# A nanobody against UPF0201 protein GU361_03615

The starting design is a 124-residue nanobody, modelled with its CDR2 alongside an exposed strand of the target, UPF0201 protein GU361_03615 from Thermoprotei. All structures and effects on binding here come from prediction, with none measured in a laboratory.

Target sequence: MQWRVIVEVPLRKTEDEGKILELINKIMDPDEVTIEESGVEKVVIAKARCLSSLSKLFSSLRRERILDATRKRLRSGVKGDTIIFMIHKQALVVGRVSLVDDIRESPLGAVVVKIQYPDPMKVIDWLAPPTSQGKPIYQGGLPENDCVS

Starting nanobody: QVQLQESGGGLVQAGDSLRLSCAASGRTSSINSMGWFRQAPGKEREFVAGINLRYPIFHYADFVKGRFTISRDNVKNTVYLQMNSLKPEDTAVYYCAASRREFFSSDEEKIDYWGQGTQVTVSS

A model of the two together, with the target as the first chain:
Amino acid sequence: MQWRVIVEVPLRKTEDEGKILELINKIMDPDEVTIEESGVEKVVIAKARCLSSLSKLFSSLRRERILDATRKRLRSGVKGDTIIFMIHKQALVVGRVSLVDDIRESPLGAVVVKIQYPDPMKVIDWLAPPTSQGKPIYQGGLPENDCVS
Amino acid sequence: QVQLQESGGGLVQAGDSLRLSCAASGRTSSINSMGWFRQAPGKEREFVAGINLRYPIFHYADFVKGRFTISRDNVKNTVYLQMNSLKPEDTAVYYCAASRREFFSSDEEKIDYWGQGTQVTVSS
């Protein structure tokens, strides 16, 4: 099954799976959650069929007034049909979306977000449109075919 | 009191597939997750896979590597383990297990109920 959104969060031995799911739910509504082991570490992987599963992230970016910075980070994270970016894990625990470029900025690992769409710029224009004085100049709509078939 | 009944074990050739089933009966409202452990001759029992009975929350051991898939019957308290590309090292007694926890634990000490086990033998 193909996915539009994949969020991966490292689960440290001292951390609770339920707390990691709560963390993920602050930015997305998953259709499926899998806990996978990678050596001595575990990773919680949340997947969603639709871009609209990111409505909480969409709202958080506007509330935190970080659209310009987010747009730059998302554009730099485009690889083919996939946008990859990272969110600070501990900041997200308290509900604050803070994007990071370096895994070392997030001591317990980063929340890795992967978005798959044939035209990534349409997703970026939806999530983080260009702004003037903190307000979007152009409000892009949710892309067509936001769900995988 | 919850009772677990496994079925589907047997003797197969390397490369074959098998599907194990486990049906839960009794006070099943008290359990929230089910899964499988296995024990090969001379080895300790090890976690294989687990699933939440109500939500699509899955847990797989590292060695599974996509060869095994756990699923459930949405109407019954029954779980399945689809085992593909079987190898001789998969030979073991497979135990169904159930837990009150939402996340099926790989730690057998956190398991609340156990089945009697079903033998899977994979010949080369």

Numbering is sequential along each chain, with no antibody scheme applied. The binder's Pro56, Phe58 and Tyr60 form backbone hydrogen bonds with the target's Val33 and Ile35, much as a strand joins a sheet. Side chains from this stretch, together with Asp62, cover the target from Glu32 to Glu37, and the binder's His59 hydrogen-bonds to Glu37. From CDR3, Phe103 reaches between the target strand, at Ile35, and a helix bearing Glu17, Gly18 and Leu21.

Step 1. The mutation is F58N, and the predicted verdict is strongly destabilizing for binding. The binder's Phe58 lies over the target's Glu32 and Thr34 while its backbone pairs with Val33 and Ile35. With asparagine, the binder cannot be placed reliably. A small polar side chain probably gives too little cover to the paired strands.

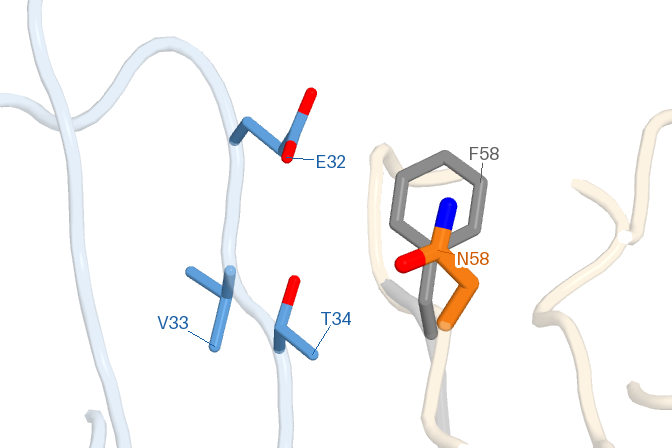
F58N overlaid on the earlier pose near the target's Glu32, Val33 and Thr34, with the old side chain gray, the new one orange and target residues blue. Only one of the repeated predictions is pictured each time, with dashes for its possible hydrogen bonds; a bond that most other predictions lack is treated as absent in the text.

Step 2. When F58Y is introduced, the modelled complex is weaker. Tyrosine keeps the ring that rests on the target's Glu32 and Thr34 and adds only a hydroxyl. The loss is smaller than with asparagine, but the pose is still uncertain, so no particular contact can be blamed.

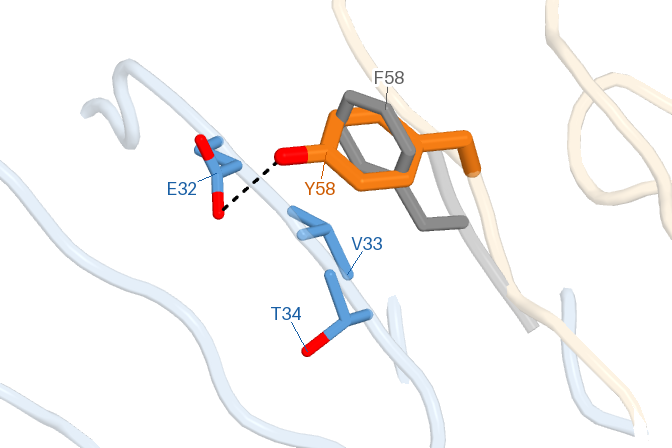
F58Y beside the target's Glu32, Val33 and Thr34.

Step 3. With F103I, the binder is predicted to outperform the starting design. Isoleucine keeps the contacts with the target's Glu17, Leu21 and Ile35 and gives up Gly18. A compact side chain, branched at the beta carbon, may fit between helix and strand better than a ring. This becomes the best design so far.

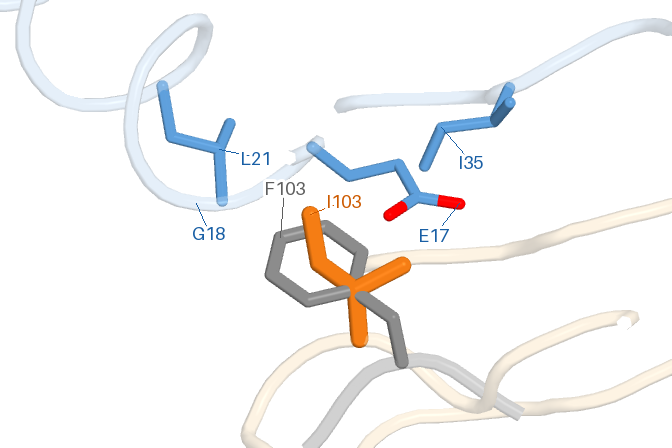
F103I among the target's Glu17, Gly18, Leu21 and Ile35.

Step 4. If we introduce P56K, we expect much looser binding. The binder's Pro56 touches the target's Glu32 and pairs with the Val33 backbone, and the lysine variant has no dependable pose. A positive charge ought to suit this acidic edge, so the contacts do not explain the loss. We keep proline.

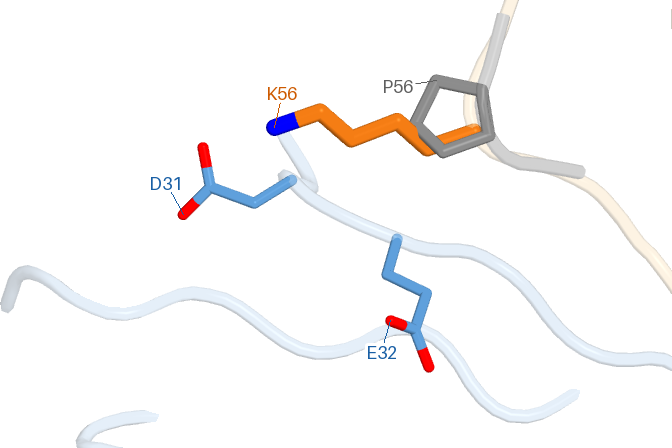
P56K overlaid on the earlier pose near the target's Asp31 and Glu32.

Step 5. The change is F58L, and it is computed to be strongly destabilizing. Leucine is hydrophobic but lacks the flat face that phenylalanine lays over the target's Glu32 and Thr34. The pose becomes uncertain, suggesting that hydrophobicity alone is not enough here.

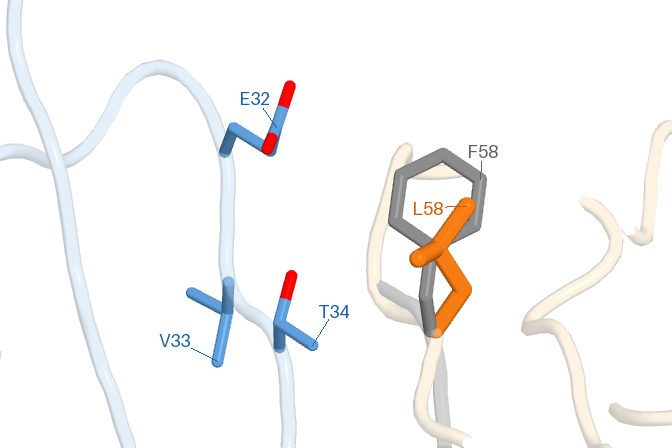
F58L overlaid on the earlier pose by the target's Glu32, Val33 and Thr34.

Step 6. When I57M+H59N+I103H is introduced, the predicted complex is far weaker. These mutations alter the binder's contact with the target's Val33 (Ile57), with Ile35 and Glu37 (His59), and with the helix (Ile103). No clear pose remains, and we cannot apportion the damage.

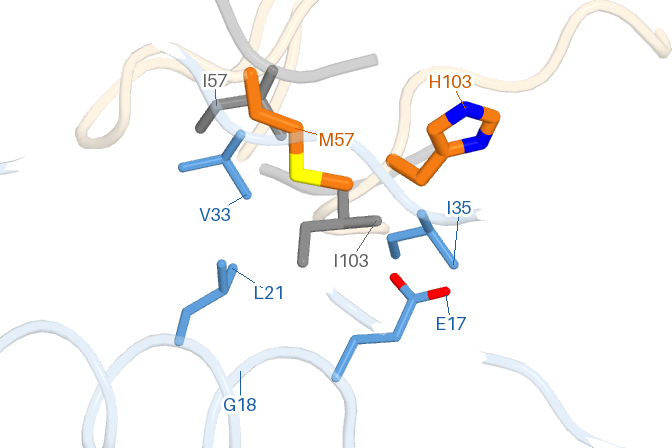
I57M and I103H near the target's Glu17, Leu21, Val33 and Ile35.

Step 7. With Y55L+S99T+I103L, the binder falls far below the best design so far in prediction. Its placement is unresolved. Of the replaced residues, only Ile103 steadily touches the target, so moving its branch point is a reasonable suspect, though the other mutations could act through loop shape.

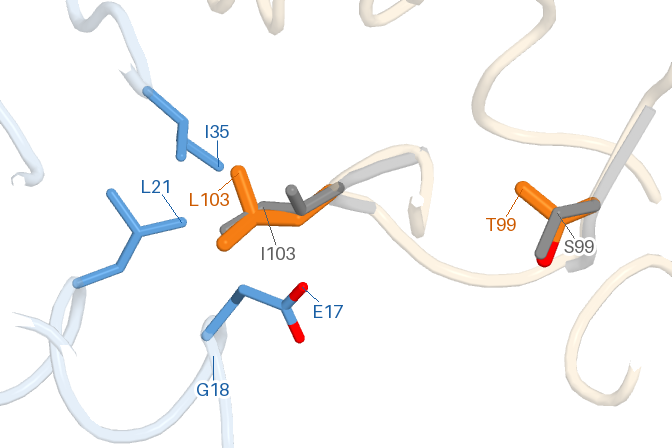
I103L and S99T, shown with the target's Glu17, Gly18, Leu21 and Ile35.

Step 8. If we introduce I57M+F58Y+R101S, modelled binding is much looser. The binder's Arg101 forms a salt bridge with the target's Asp16, which serine cannot replace, and the other mutations change side chains lying along Glu32 to Thr34. With no trustworthy pose, these effects cannot be separated.

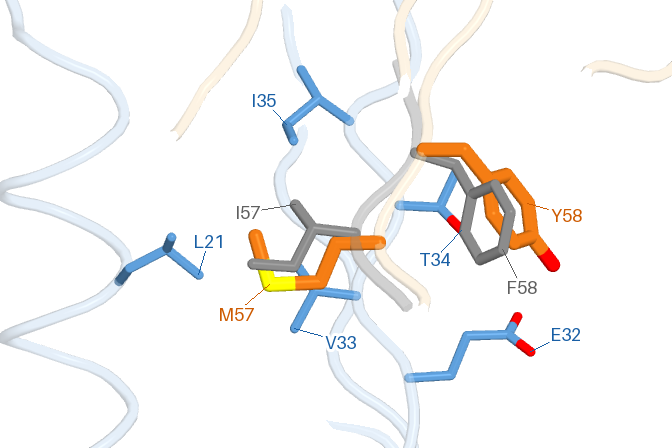
F58Y and I57M overlaid on the earlier pose, with the target's Leu21 and Glu32 to Ile35.

Step 9. For F58M, the predicted verdict is strongly destabilizing. A flexible chain replaces the ring over the target's Glu32 and Thr34, and the binder loses its defined placement. Taken with asparagine and leucine, this points to a need for an aromatic side chain.

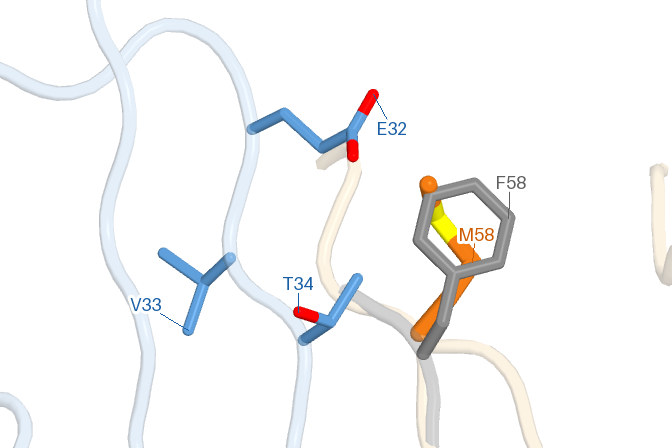
F58M beside the target's Glu32, Val33 and Thr34.

Step 10. When I103M is introduced, the computed complex is far weaker. The binder's Ile103 sits against the target's Glu17, Leu21 and Ile35, whereas the methionine variant has no settled pose. The site apparently selects for shape, and a longer, unbranched chain may fit it poorly.

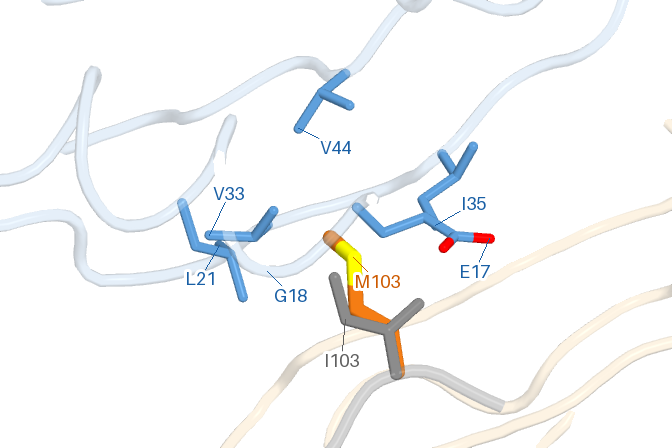
I103M near the target's Glu17, Leu21, Val33, Ile35 and Val44.

Step 11. With P56V+F58L+R101G, the binder is predicted to underperform the best design so far by a wide margin. It loses both the proline and the ring beside the target's Glu32, along with the arginine facing Asp16, and its pose is uncertain. Given step 5, F58L could account for this alone.

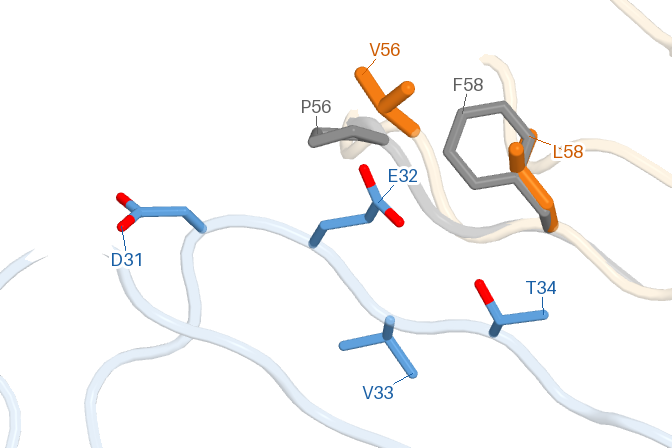
F58L and P56V overlaid on the earlier pose along the target's Asp31 to Thr34.

Step 12. If we introduce Y55R, we see tighter predicted binding. Neither side chain holds a steady target contact, and the binder's Ser106 loses a hydrogen bond to the target's Glu37, so contacts do not explain the gain. Long-range attraction to this acidic face is one possibility. Arg55 joins Ile103 in the best design so far.

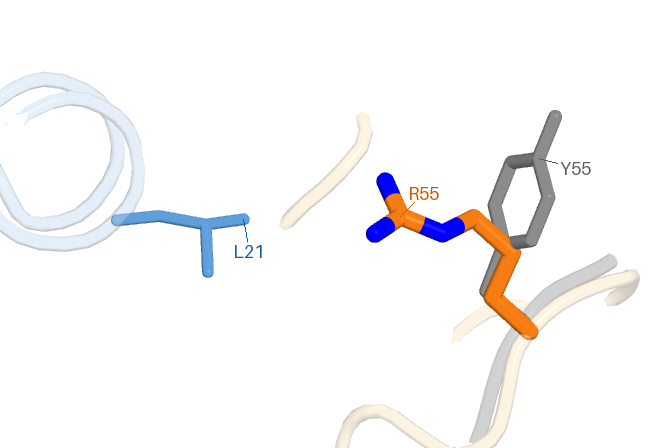
Y55R, shown with the target's Leu21.

Step 13. The mutation is I103T, and the computed verdict is roughly neutral. Threonine still meets the target's Glu17 and Ile35 but no longer reaches Leu21, while the binder's Ser106 regains its bond to Glu37. Threonine shares isoleucine's beta branch, which may be why it is tolerated. Isoleucine stays.

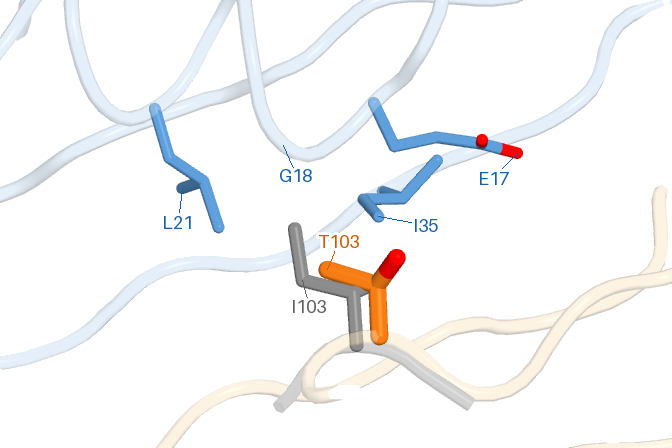
I103T among the target's Glu17, Gly18, Leu21 and Ile35.

Step 14. When S106D is introduced, the modelled complex is about as tight as before. The binder's Ser106 also has a hydrogen-bond partner in the target's Lys42, and aspartate turns that link into a salt bridge. It brings negative charge close to the target's Glu37 too, and the effects plausibly cancel. Serine stays.

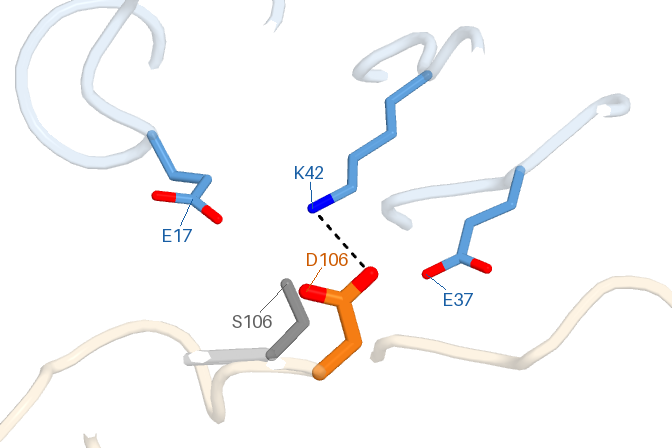
S106D near the target's Glu17, Glu37 and Lys42.

Step 15. With P56I+F58M+H59E, the binder is expected to do far worse than the best design so far. No reliable pose emerges. F58M is already costly alone, and replacing the histidine that lies on the target's Ile35 with glutamate may add repulsion from Glu37, though that is not isolated.

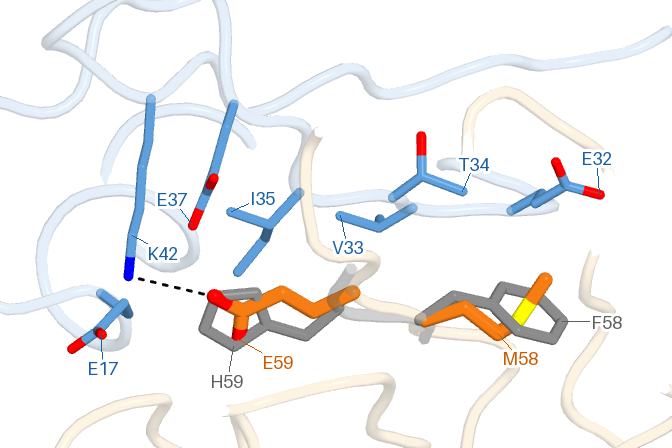
F58M and H59E along the target's Glu32 to Ile35, Glu37 and Lys42.

Step 16. If we introduce P56K again, we now see tighter predicted binding. Like proline, lysine touches the target's Glu32 and pairs with the Val33 backbone, with no new salt bridge. Its charge may suit the acidic surroundings, but the contacts do not explain the reversal from step 4, where the binder differs only in lacking Arg55. The effect appears to depend on that neighbour, and Lys56 is carried forward.

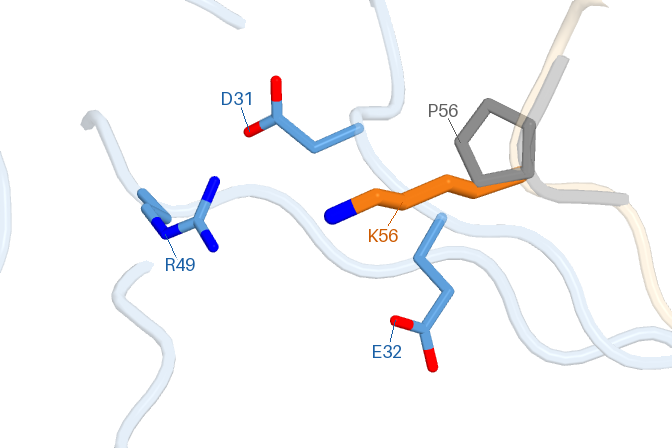
P56K near the target's Asp31, Glu32 and Arg49.

Step 17. The change is N32K+F58Y+S99T, and it is predicted to be stabilizing. The binder's Tyr58 keeps phenylalanine's contact with the target's Glu32 and its backbone bonds to Val33 and Ile35. Binder positions 32 and 99 have no steady target contact before or after. No single mutation can take the credit, especially as F58Y alone is unfavorable in step 2. All three are kept.

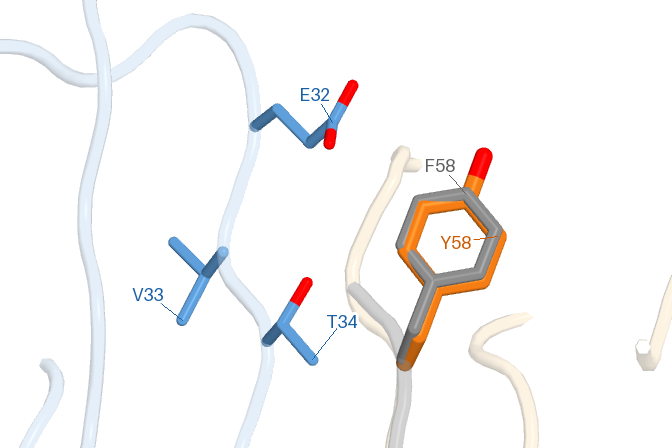
F58Y beside the target's Glu32, Val33 and Thr34.

Step 18. When I103F is introduced, the modelled complex is far weaker. The ring keeps the target's Glu17, Leu21 and Ile35 and also reaches Val33, but the binder's Tyr60 loses its backbone hydrogen bond to Ile35. The extra bulk seems to disturb the strand pairing, in keeping with step 3. We retain isoleucine.

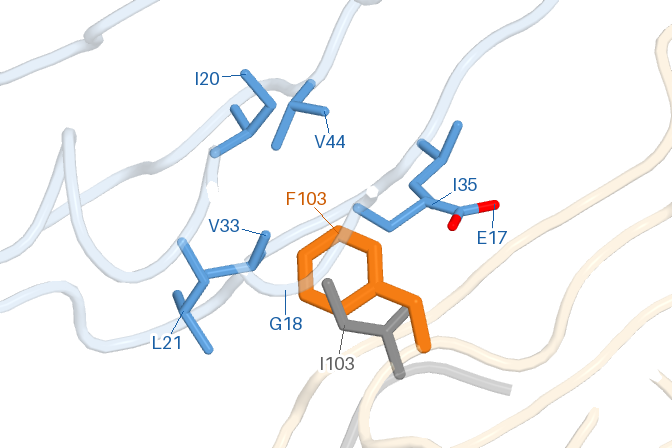
I103F near the target's Glu17, Leu21, Val33 and Ile35.

The best design overall comes from step 17 and carries N32K+Y55R+P56K+F58Y+S99T+F103I. It is predicted to bind far better than the start, with a confidently modelled interface.

Final nanobody: QVQLQESGGGLVQAGDSLRLSCAASGRTSSIKSMGWFRQAPGKEREFVAGINLRRKIYHYADFVKGRFTISRDNVKNTVYLQMNSLKPEDTAVYYCAATRREIFSSDEEKIDYWGQGTQVTVSS

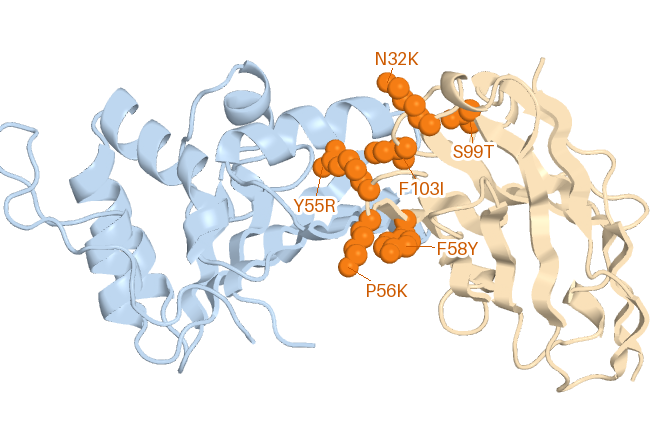
The final complex, with the target pale blue, the binder pale orange and side chains that differ from the start as orange spheres.

For this target, the predictions favor a binder whose positions 56, 58 and 60 pair through their backbone with the target's Val33, Ile35 and Glu37. Binder position 58 needs an aromatic ring over the target's Glu32: phenylalanine, or tyrosine in the final context. Position 103 does best with a compact, beta-branched side chain, either isoleucine against the target's Glu17, Leu21 and Ile35 or, about equally, threonine.

The binder's Ile57 on Val33 and His59 on Ile35 and Glu37 are worth keeping, though neither is tested alone. In the final model, the binder's Asp62 and Ser106 also meet the target's Glu37, and its Lys110 forms a salt bridge with Asp16. Positive charge is favored at binder position 55, and at 56 once Arg55 is present. The predictions argue against non-aromatic residues at 58 and methionine or phenylalanine at 103, and show no gain from an acid at 106, where the target's Lys42 and Glu37 lie close together.